Mutating a minibinder against a flavin reductase-like protein

The target is a flavin reductase-like domain-containing protein from Actinomycetota, and the sequence here may be a single domain of it. The site brings together two stretches of its chain, with strands, a short helical segment and loops bearing acidic side chains.

Target sequence: MSTSTAASTTGTPAAASLQETVQDPVQELAARVRAVHRQYPTGVTVVTAAVDGVPYGLAVNAFSSISLDPPLVLVCVNESSRSYPAVFDSDYLGVNILAADQRPVAGAFAVSGGDKFAQLDWTPSERGVPVLDGVAGHFELEVKYKIPAFTHTIFIGRVIDAQSSGKAPLVYQGGGFFDGTQLVPAG

Starting binder, 67 residues: SAEPFIRFLRKALRRGRRSTKPEAYRRALRQYEEFLREMAEAGTLEEYKRIFNKYYRRVYPLLQQKR

The predicted pose of the binder on its target:
């Protein structure tokens, strides 16, 4: 859903049917890597951009804080996404951290096509960056670096605006979504 | 203020001027004019957001009717 590394889901296809008697070390490592990823919970973000009054967005779970001073974050965006050209060409991006009740929003932005922005509430920021309504948190970023990483580009941005609603987040782990309101303290 | 919302739809209209069917573009302009009138009467951020989402949904499909 919101993973930038999910492209390897084809590990069970025709290759497995034709090569059942031979173990492939590369495929074995990929399977083990996926198993490790499934144990790492993330939030769910929607990265947004706009070009000439056209909004774009895609679901991204590869988000991280780099530092608070300076306030830097990163997002990793799959270069095969239809939104990638708009994200790449934009000087400013939005990072919309989805709330626990926004599973349908995650689904809408995880697939190509459709008029996603006509089916939910959103508004442009002062710089024209789409801000989704009802999110747990929002960053507006000024893009500073774009680092190619084979199938993805790492976008590093300086946070120029930040808003928190206090809503519990939507959580993603092991291919499933979880309600952040149900988290209990450890220990 | 209403200005970021007005500016966004204005950009969309500017982009659509040459690419949208003339009839649909004229309808989009009429919707944009109504949008401006409602924004002029609004005074709160909540009102600006509501009006923006109402008119985005009216204007955007018209601009998708390409020449």
């Amino acid at each position: 859903m919101s993973t930038s590394t999910a492209a390897s889901t084809t590990g069970t296809p025709a290759a497995a049917s034709l090569q059942e008697t031979v173990q492939d070390p590369v495929q074995e490592l990929a399977a083990r890597v996926r198993a490790v990823h499934r144990q790492y919970p993330t939030g769910v973000t929607v990265v947004t951009a706009a070009v000439d009054g056209v909004p774009y967005g895609l679901a991204v779970n590869a988000f991280s804080s780099i530092s608070l001073d300076p306030p830097l974050v990163l997002v990793c965006v799959n270069e095969s996404s239809r939104s990638y050209p708009a994200v790449f060409d934009s000087d400013y991006l939005g990072v919309n951290i989805l709330a626990a009740d926004q599973r349908p929003v995650a689904g809408a932005f995880a697939v190509s096509g459709g008029d996603k922005f006509a089916q939910l509430d959103w508004t442009p920021s002062e710089r024209g960056v789409p801000v989704l309504d009802g999110v747990a948190g929002h960053f507006e970023l000024e893009v500073k670096y774009k680092i190619p990483a084979f199938t993805h580009t790492i976008f590093i941005g300086r946070v120029i605006d930040a808003q928190s609603s206090g809503k519990a987040p939507l959580v993603y782990q092991g291919g499933g979504f979880f309600d952040g309101t149900q988290l209990v303290p450890a220990g | 203020s209403a200005e970021p919302f007005i500016r966004f739809l204005r950009k969309a209209l500017r982009r659509g001027r040459r690419s949208t069917k003339p009839e649909a573009y004229r309808r989009a302009l009429r919707q944009y004019e109504e949008f401006l009138r409602e924004m002029a009467e609004a005074g709160t951020l909540e009102e600006y957001k509501r009006i923006f989402n109402k008119y985005y949904r009216r204007v955007y499909p018209l601009l998708q009717q390409k020449r």

The site runs roughly from Ala50 to Pro55 and from Gly114 to Gly128 of the target, and the binder faces it with helices 1 and 3. Every structure and binding effect here comes from computation rather than measurement. Each step mutates the parent, meaning the best design so far, and is compared with it.

Step 1 is F5L/K49T. Binder Phe5, in helix 1, rests on target Thr123 and Pro124, and binder Lys49, in helix 3, also meets Thr123. Once these mutations are made, the binder is predicted to grip the target far more loosely than the parent does. No reliable bound arrangement emerges. Shortening both side chains may leave Thr123 poorly covered, but their effects cannot be separated. The parent stays.

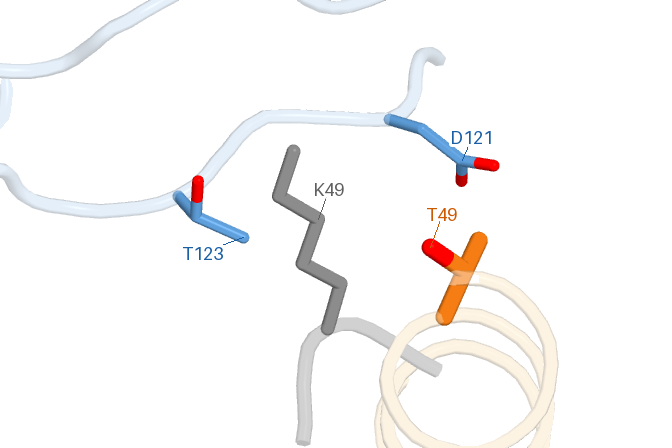
K49T near target Asp121 and Thr123, with the variant laid onto the parent's pose, the old side chain gray, the new one orange and target residues blue. Here and below, any dashes link polar atoms that lie close in one sampled model; the text follows the consensus of the predictions, so the two can differ.

Step 2 is F5T/N53I. Binder Phe5 lies against target Thr123 and Pro124, while binder Asn53, in helix 3, touches target Asp121 and hydrogen bonds to the Trp122 backbone. In the prediction, this pair underperforms the parent by a wide margin and is dropped. The binder's placement is uncertain. Threonine offers less nonpolar surface and isoleucine's side chain cannot hydrogen bond, so either could be responsible.

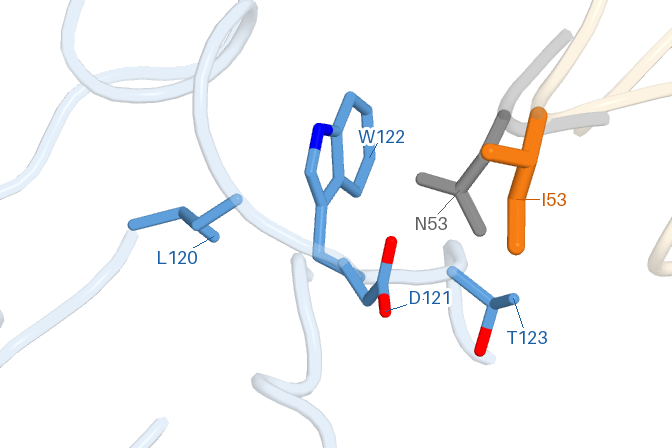
N53I beside target Leu120, Asp121, Trp122 and Thr123.

Step 3 is R15Y/N53D. Binder Arg15, in helix 1, leans on target Asp52 and Val54, and binder Asn53 meets target Asp121 and the Trp122 backbone. After these mutations, the binder is expected to hold on far more loosely than the parent, which is kept. The modelled complex is too uncertain to read contacts from. An aspartate could be repelled by Asp121, though the tyrosine may also contribute.

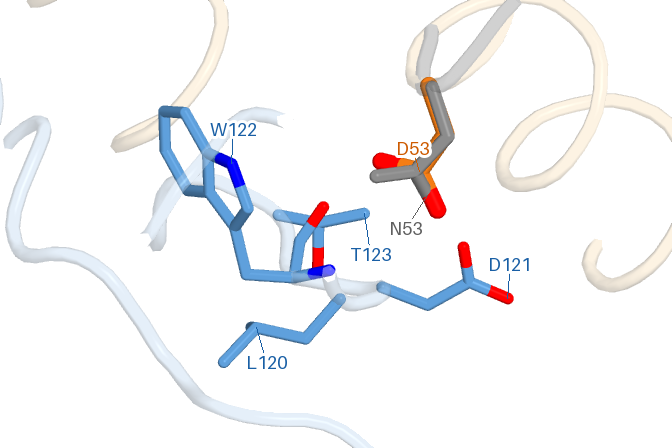
N53D, overlaid on the parent's pose, with target Leu120 through Thr123.

Step 4 is Y60H, in helix 3, where the binder's tyrosine sits against target Asp115. The change is computed to be about neutral for binding. Histidine keeps that contact and adds a hydrogen bond to Asp115, but binder Tyr56 loses target Pro55, and binder Arg57 no longer presses against target Ala118. The gain and losses may cancel. Tyr60 stays.

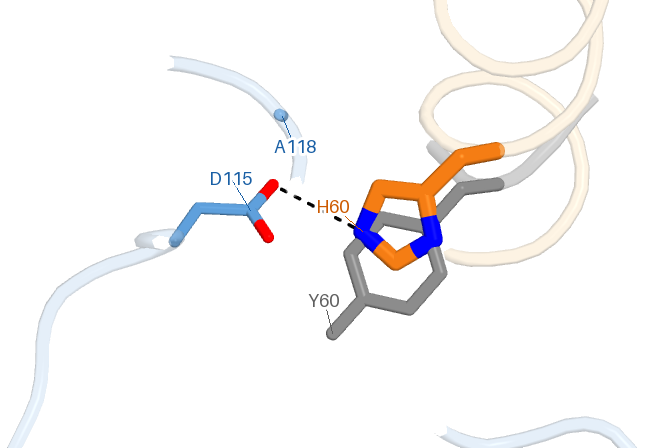
Y60H with target Asp115 and Ala118.

Step 5 is F8L/R57F. Binder Phe8, in helix 1, nestles among target Ala50, Gly53, Pro55, Trp122, Pro124 and Gly128. Binder Arg57, in helix 3, touches target Ala118, hydrogen bonds to the Ala118 and Leu120 backbones, and forms a salt bridge with Asp121. With both replaced, the predicted grip is far looser than the parent's, and the pair is discarded. No dependable pose is found. Losing the ring at 8, the polar links at 57, or both could account for this.

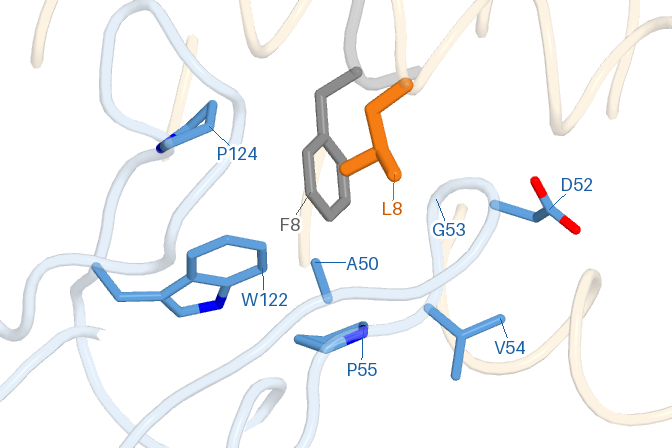
F8L, overlaid on the parent's pose, among target residues including Ala50, Pro55, Trp122 and Pro124.

Step 6 is R7M, in helix 1. Binder Arg7 forms a salt bridge with target Glu126 and a hydrogen bond to its backbone. The mutant falls far short of the parent in predicted binding. Methionine finds no lasting contact, while binder Phe8 loses target Ala50 and binder Arg15 loses target Asp52. The arginine probably tethers helix 1 and so helps seat other residues along it. Arg7 stays.

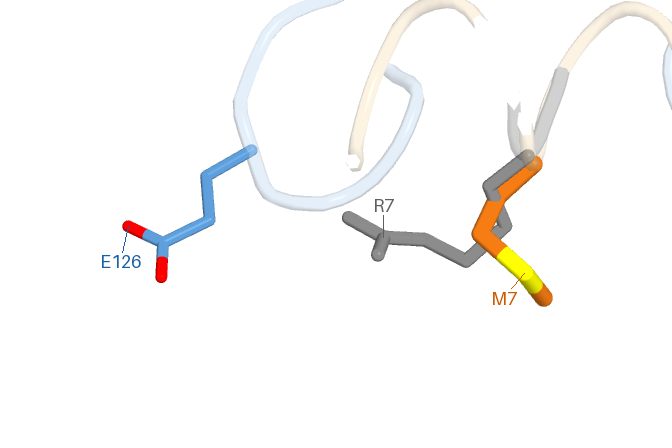
R7M with target Glu126.

Step 7 is N53L, replacing only the binder asparagine that contacts target Asp121 and the Trp122 backbone. After this mutation, the modelled binder holds on more loosely than the parent does. Leucine lies against Asp121 and Trp122 without the hydrogen bond, and binder Tyr56 loses target Ala118. Nonpolar contact seems an incomplete substitute for pairing with a polar backbone group. Asn53 stays.

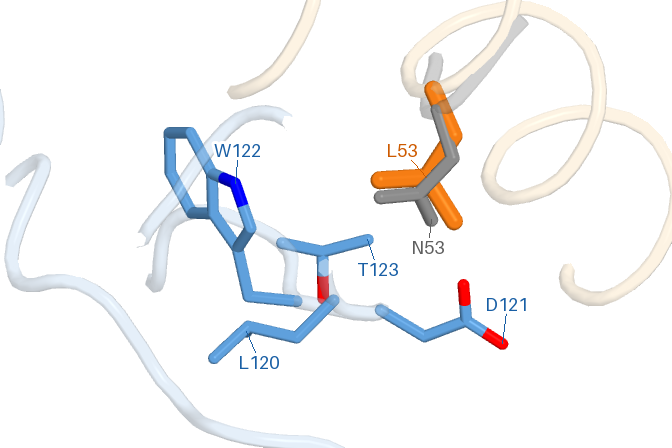
N53L beside target Leu120, Asp121, Trp122 and Thr123.

Step 8 is F5M, replacing the binder ring that rests on target Thr123 and Pro124. The change is predicted to help binding. Methionine keeps both contacts, and binder Pro4, already touching target Glu126, now reaches Pro124 and Ser125 too. A flexible, unbranched side chain may let the start of helix 1 settle closer. The leucine and threonine tried here are both branched, though neither was tested alone. The F5M design becomes the parent.

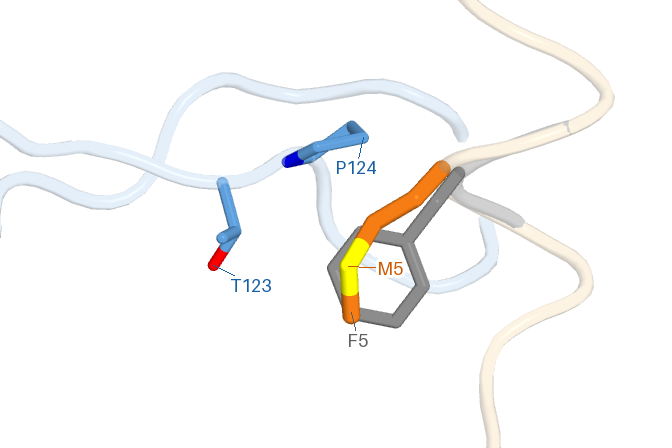
F5M with target Thr123 and Pro124.

Step 9 is R14K, in helix 1, where binder Arg14 has no persistent contact with the target. The mutant roughly matches the parent in computed binding. Lysine makes no lasting contact either, and a swap that preserves charge away from the interface probably changes little. It is not carried forward.

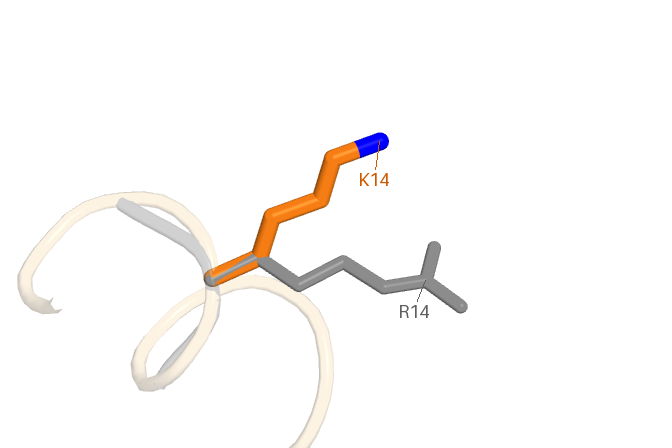
R14K, with no target residue near enough to be drawn.

Step 10 is K49M/F52H, both in helix 3. Binder Lys49 touches target Thr123, and binder Phe52 covers target Trp122, Thr123 and Pro124. Once these mutations are made, the binder is expected to grip far more loosely than the parent, which stays. The binder cannot be placed with confidence. A smaller, more polar ring may suit this largely nonpolar patch poorly, though loss of the lysine could matter too.

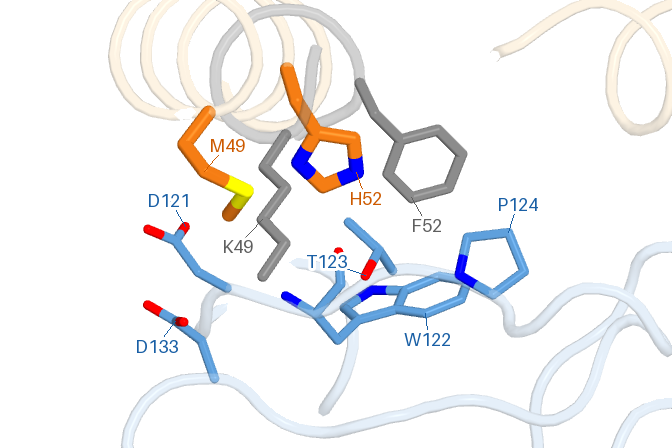
K49M/F52H, overlaid on the parent's pose, with target Asp121 through Pro124 and Asp133.

Step 11 is R57Q. Binder Arg57 lies against target Ala118 and links the Ala118 and Leu120 backbones with the charge of Asp121. The mutant is predicted to underperform the parent heavily. Glutamine only grazes Ala118, the hydrogen bonds and salt bridge are gone, and binder Arg15 loses target Asp52. Polarity alone appears insufficient without arginine's reach and positive charge. Arg57 stays.

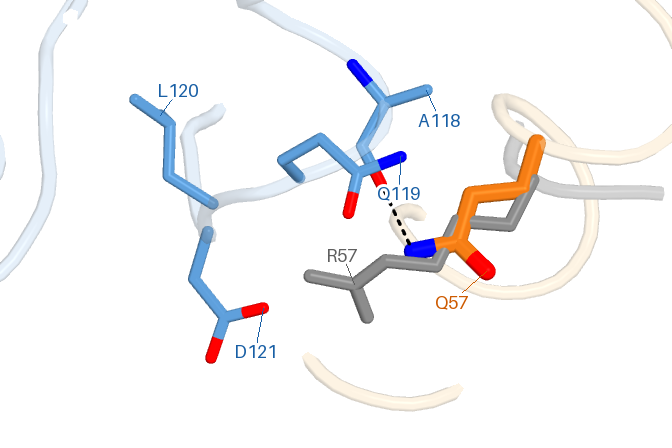
R57Q with target Ala118, Gln119, Leu120 and Asp121.

Step 12 is F8Y. In this parent, binder Phe8 contacts target Ala50, Gly53, Pro55, Trp122 and Pro124. After the mutation, the computed hold is far looser than the parent's. Tyrosine hydrogen bonds to the Gly53 backbone and still touches Gly53, Trp122 and Pro124, but loses Ala50 and Pro55. Binder Ala12 also parts from target Gly53. The added hydroxyl seems hard to accommodate even with a bonding partner. Phe8 stays.

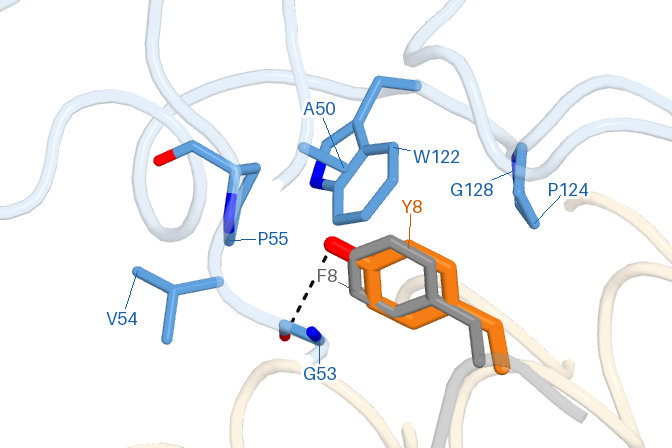
F8Y among target residues including Ala50, Gly53, Pro55, Trp122 and Pro124.

Step 13 is A12S/R15H, both in helix 1. Binder Ala12 touches target Gly53, and binder Arg15 lies along target Asp52 and Val54. The change helps predicted binding. Serine hydrogen bonds to the Gly53 backbone, while histidine keeps the contacts with Asp52 and Val54. Glycine leaves its backbone accessible to a small polar partner, so the new bond is a plausible cause, but neither mutation is tested alone. Both join Met5 in the new parent.

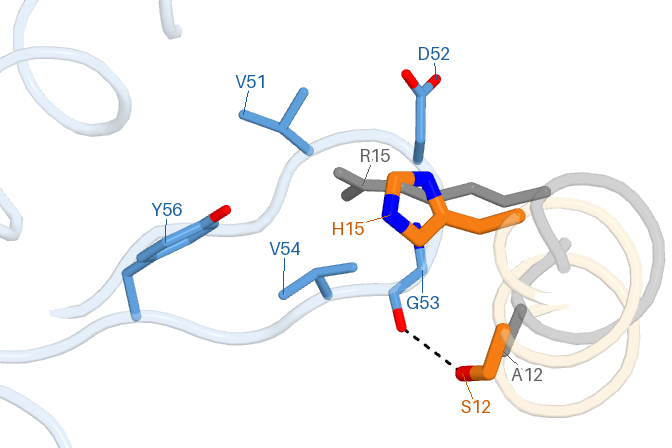
A12S/R15H beside target Val51, Asp52, Gly53 and Val54.

Step 14 is S12T/F52V. Binder Ser12 bonds to the target's Gly53 backbone, and binder Phe52 spans target Trp122, Thr123 and Pro124. With these mutations, the binder is predicted to grip far more loosely than the parent, and they are dropped. No trustworthy pose results. Valine may be too short to cover the patch, and both new residues branch near the backbone, which helices tend to disfavor.

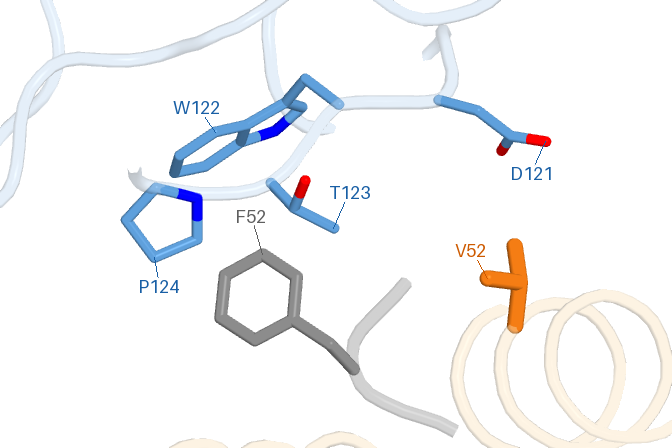
F52V, overlaid on the parent's pose, with target Asp121 through Pro124.

Step 15 is F8L/N53R. Binder Phe8 meets target Ala50, Gly53, Pro55, Trp122, Pro124 and Gly128, and binder Asn53 meets target Asp121 and the Trp122 backbone. The pair trails the parent by far in computed binding and is set aside. Leucine retains only Gly53, Trp122 and Pro124. Arginine still touches Asp121 and gains a salt bridge to target Asp133, but lacks the backbone bond. Binder Met5 and Arg57 lose their packing against target Thr123 and Ala118, respectively, and binder Arg7 loses its salt bridge. Such scattered losses suggest that one or both mutations shift the whole binder.

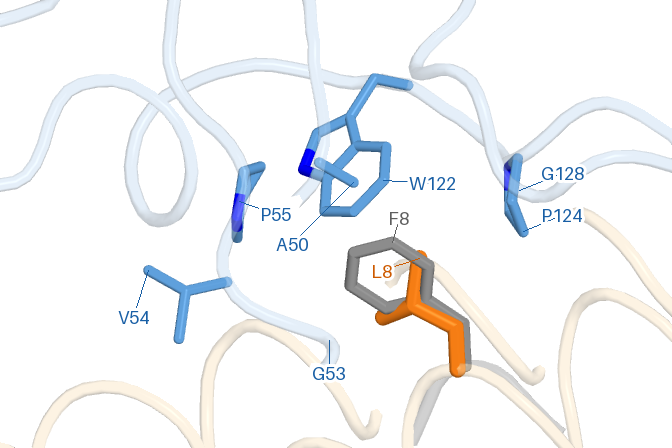
F8L among target residues including Gly53, Pro55, Trp122 and Pro124.

Step 16 is F8Y, now with Ser12 and His15 in the binder. The original ring contacts target Ala50, Gly53, Pro55, Trp122, Pro124 and Gly128. After the mutation, the binder is expected to hold on far more loosely than the parent. Tyrosine keeps all of these but Gly128, so the contacts do little to explain so large a drop. The cost of burying a hydroxyl is one possibility. The parent is unchanged.

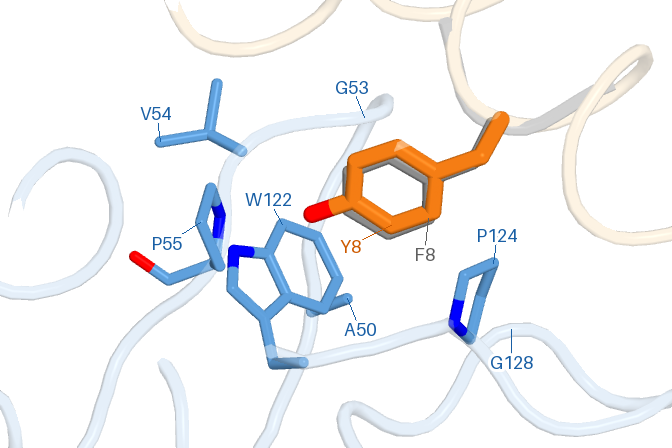
F8Y among target residues including Ala50, Pro55, Trp122 and Gly128.

Step 17 is F8I, replacing the same binder ring between the target's Ala50 to Pro55 stretch and its Trp122, Pro124 and Gly128. The change is predicted to hurt binding severely. Isoleucine reaches only target Gly53, Trp122 and Pro124. On the binder, Arg7 loses its salt bridge, Ser12 its hydrogen bond and Tyr56 its contact with target Pro55. A smaller, branched side chain probably underfills this space and unsettles the surrounding interface. Phe8 stays.

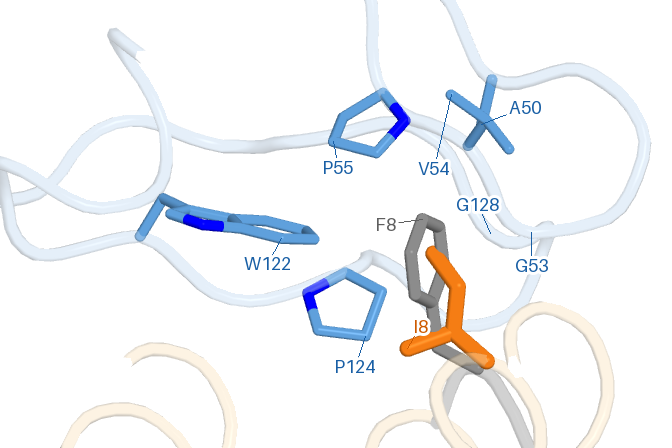
F8I among target residues including Gly53, Pro55, Trp122 and Pro124.

The best design overall comes from step 13. It carries F5M/A12S/R15H, has a confidently modelled interface, and is predicted to bind better than the starting design.

Final binder: SAEPMIRFLRKSLRHGRRSTKPEAYRRALRQYEEFLREMAEAGTLEEYKRIFNKYYRRVYPLLQQKR

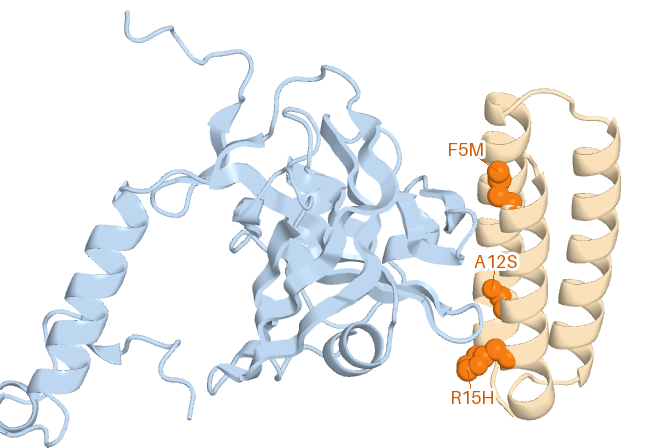
The whole final complex, with the target pale blue, the binder pale orange and the side chains that differ from the start as orange spheres.

The predictions favor an aromatic center surrounded by polar links, many of them to the target's backbone. At binder position 8 they favor phenylalanine, seated among target Ala50, Gly53, Pro55, Trp122, Pro124 and Gly128. Binder Phe52 and Tyr56 extend the aromatic cover around target Trp122, and binder Lys49 meets target Thr123, although Phe52 and Lys49 are only mutated in pairs and Tyr56 is untested. Around this center, the favored binder residues are arginine at 7 for target Glu126, arginine at 57 for target Asp121 and the Leu120 backbone, and asparagine at 53 for the target's Trp122 backbone.

Along helix 1, the predictions prefer methionine to phenylalanine at 5, and favor serine at 12 together with histidine at 15. Binder position 60 tolerates histidine, and position 14 tolerates lysine. The changes they argue against are adding a hydroxyl or using a smaller branched side chain at 8, replacing the arginine at 7 or 57 with a neutral residue, and trading the backbone hydrogen bond at 53 for nonpolar contact.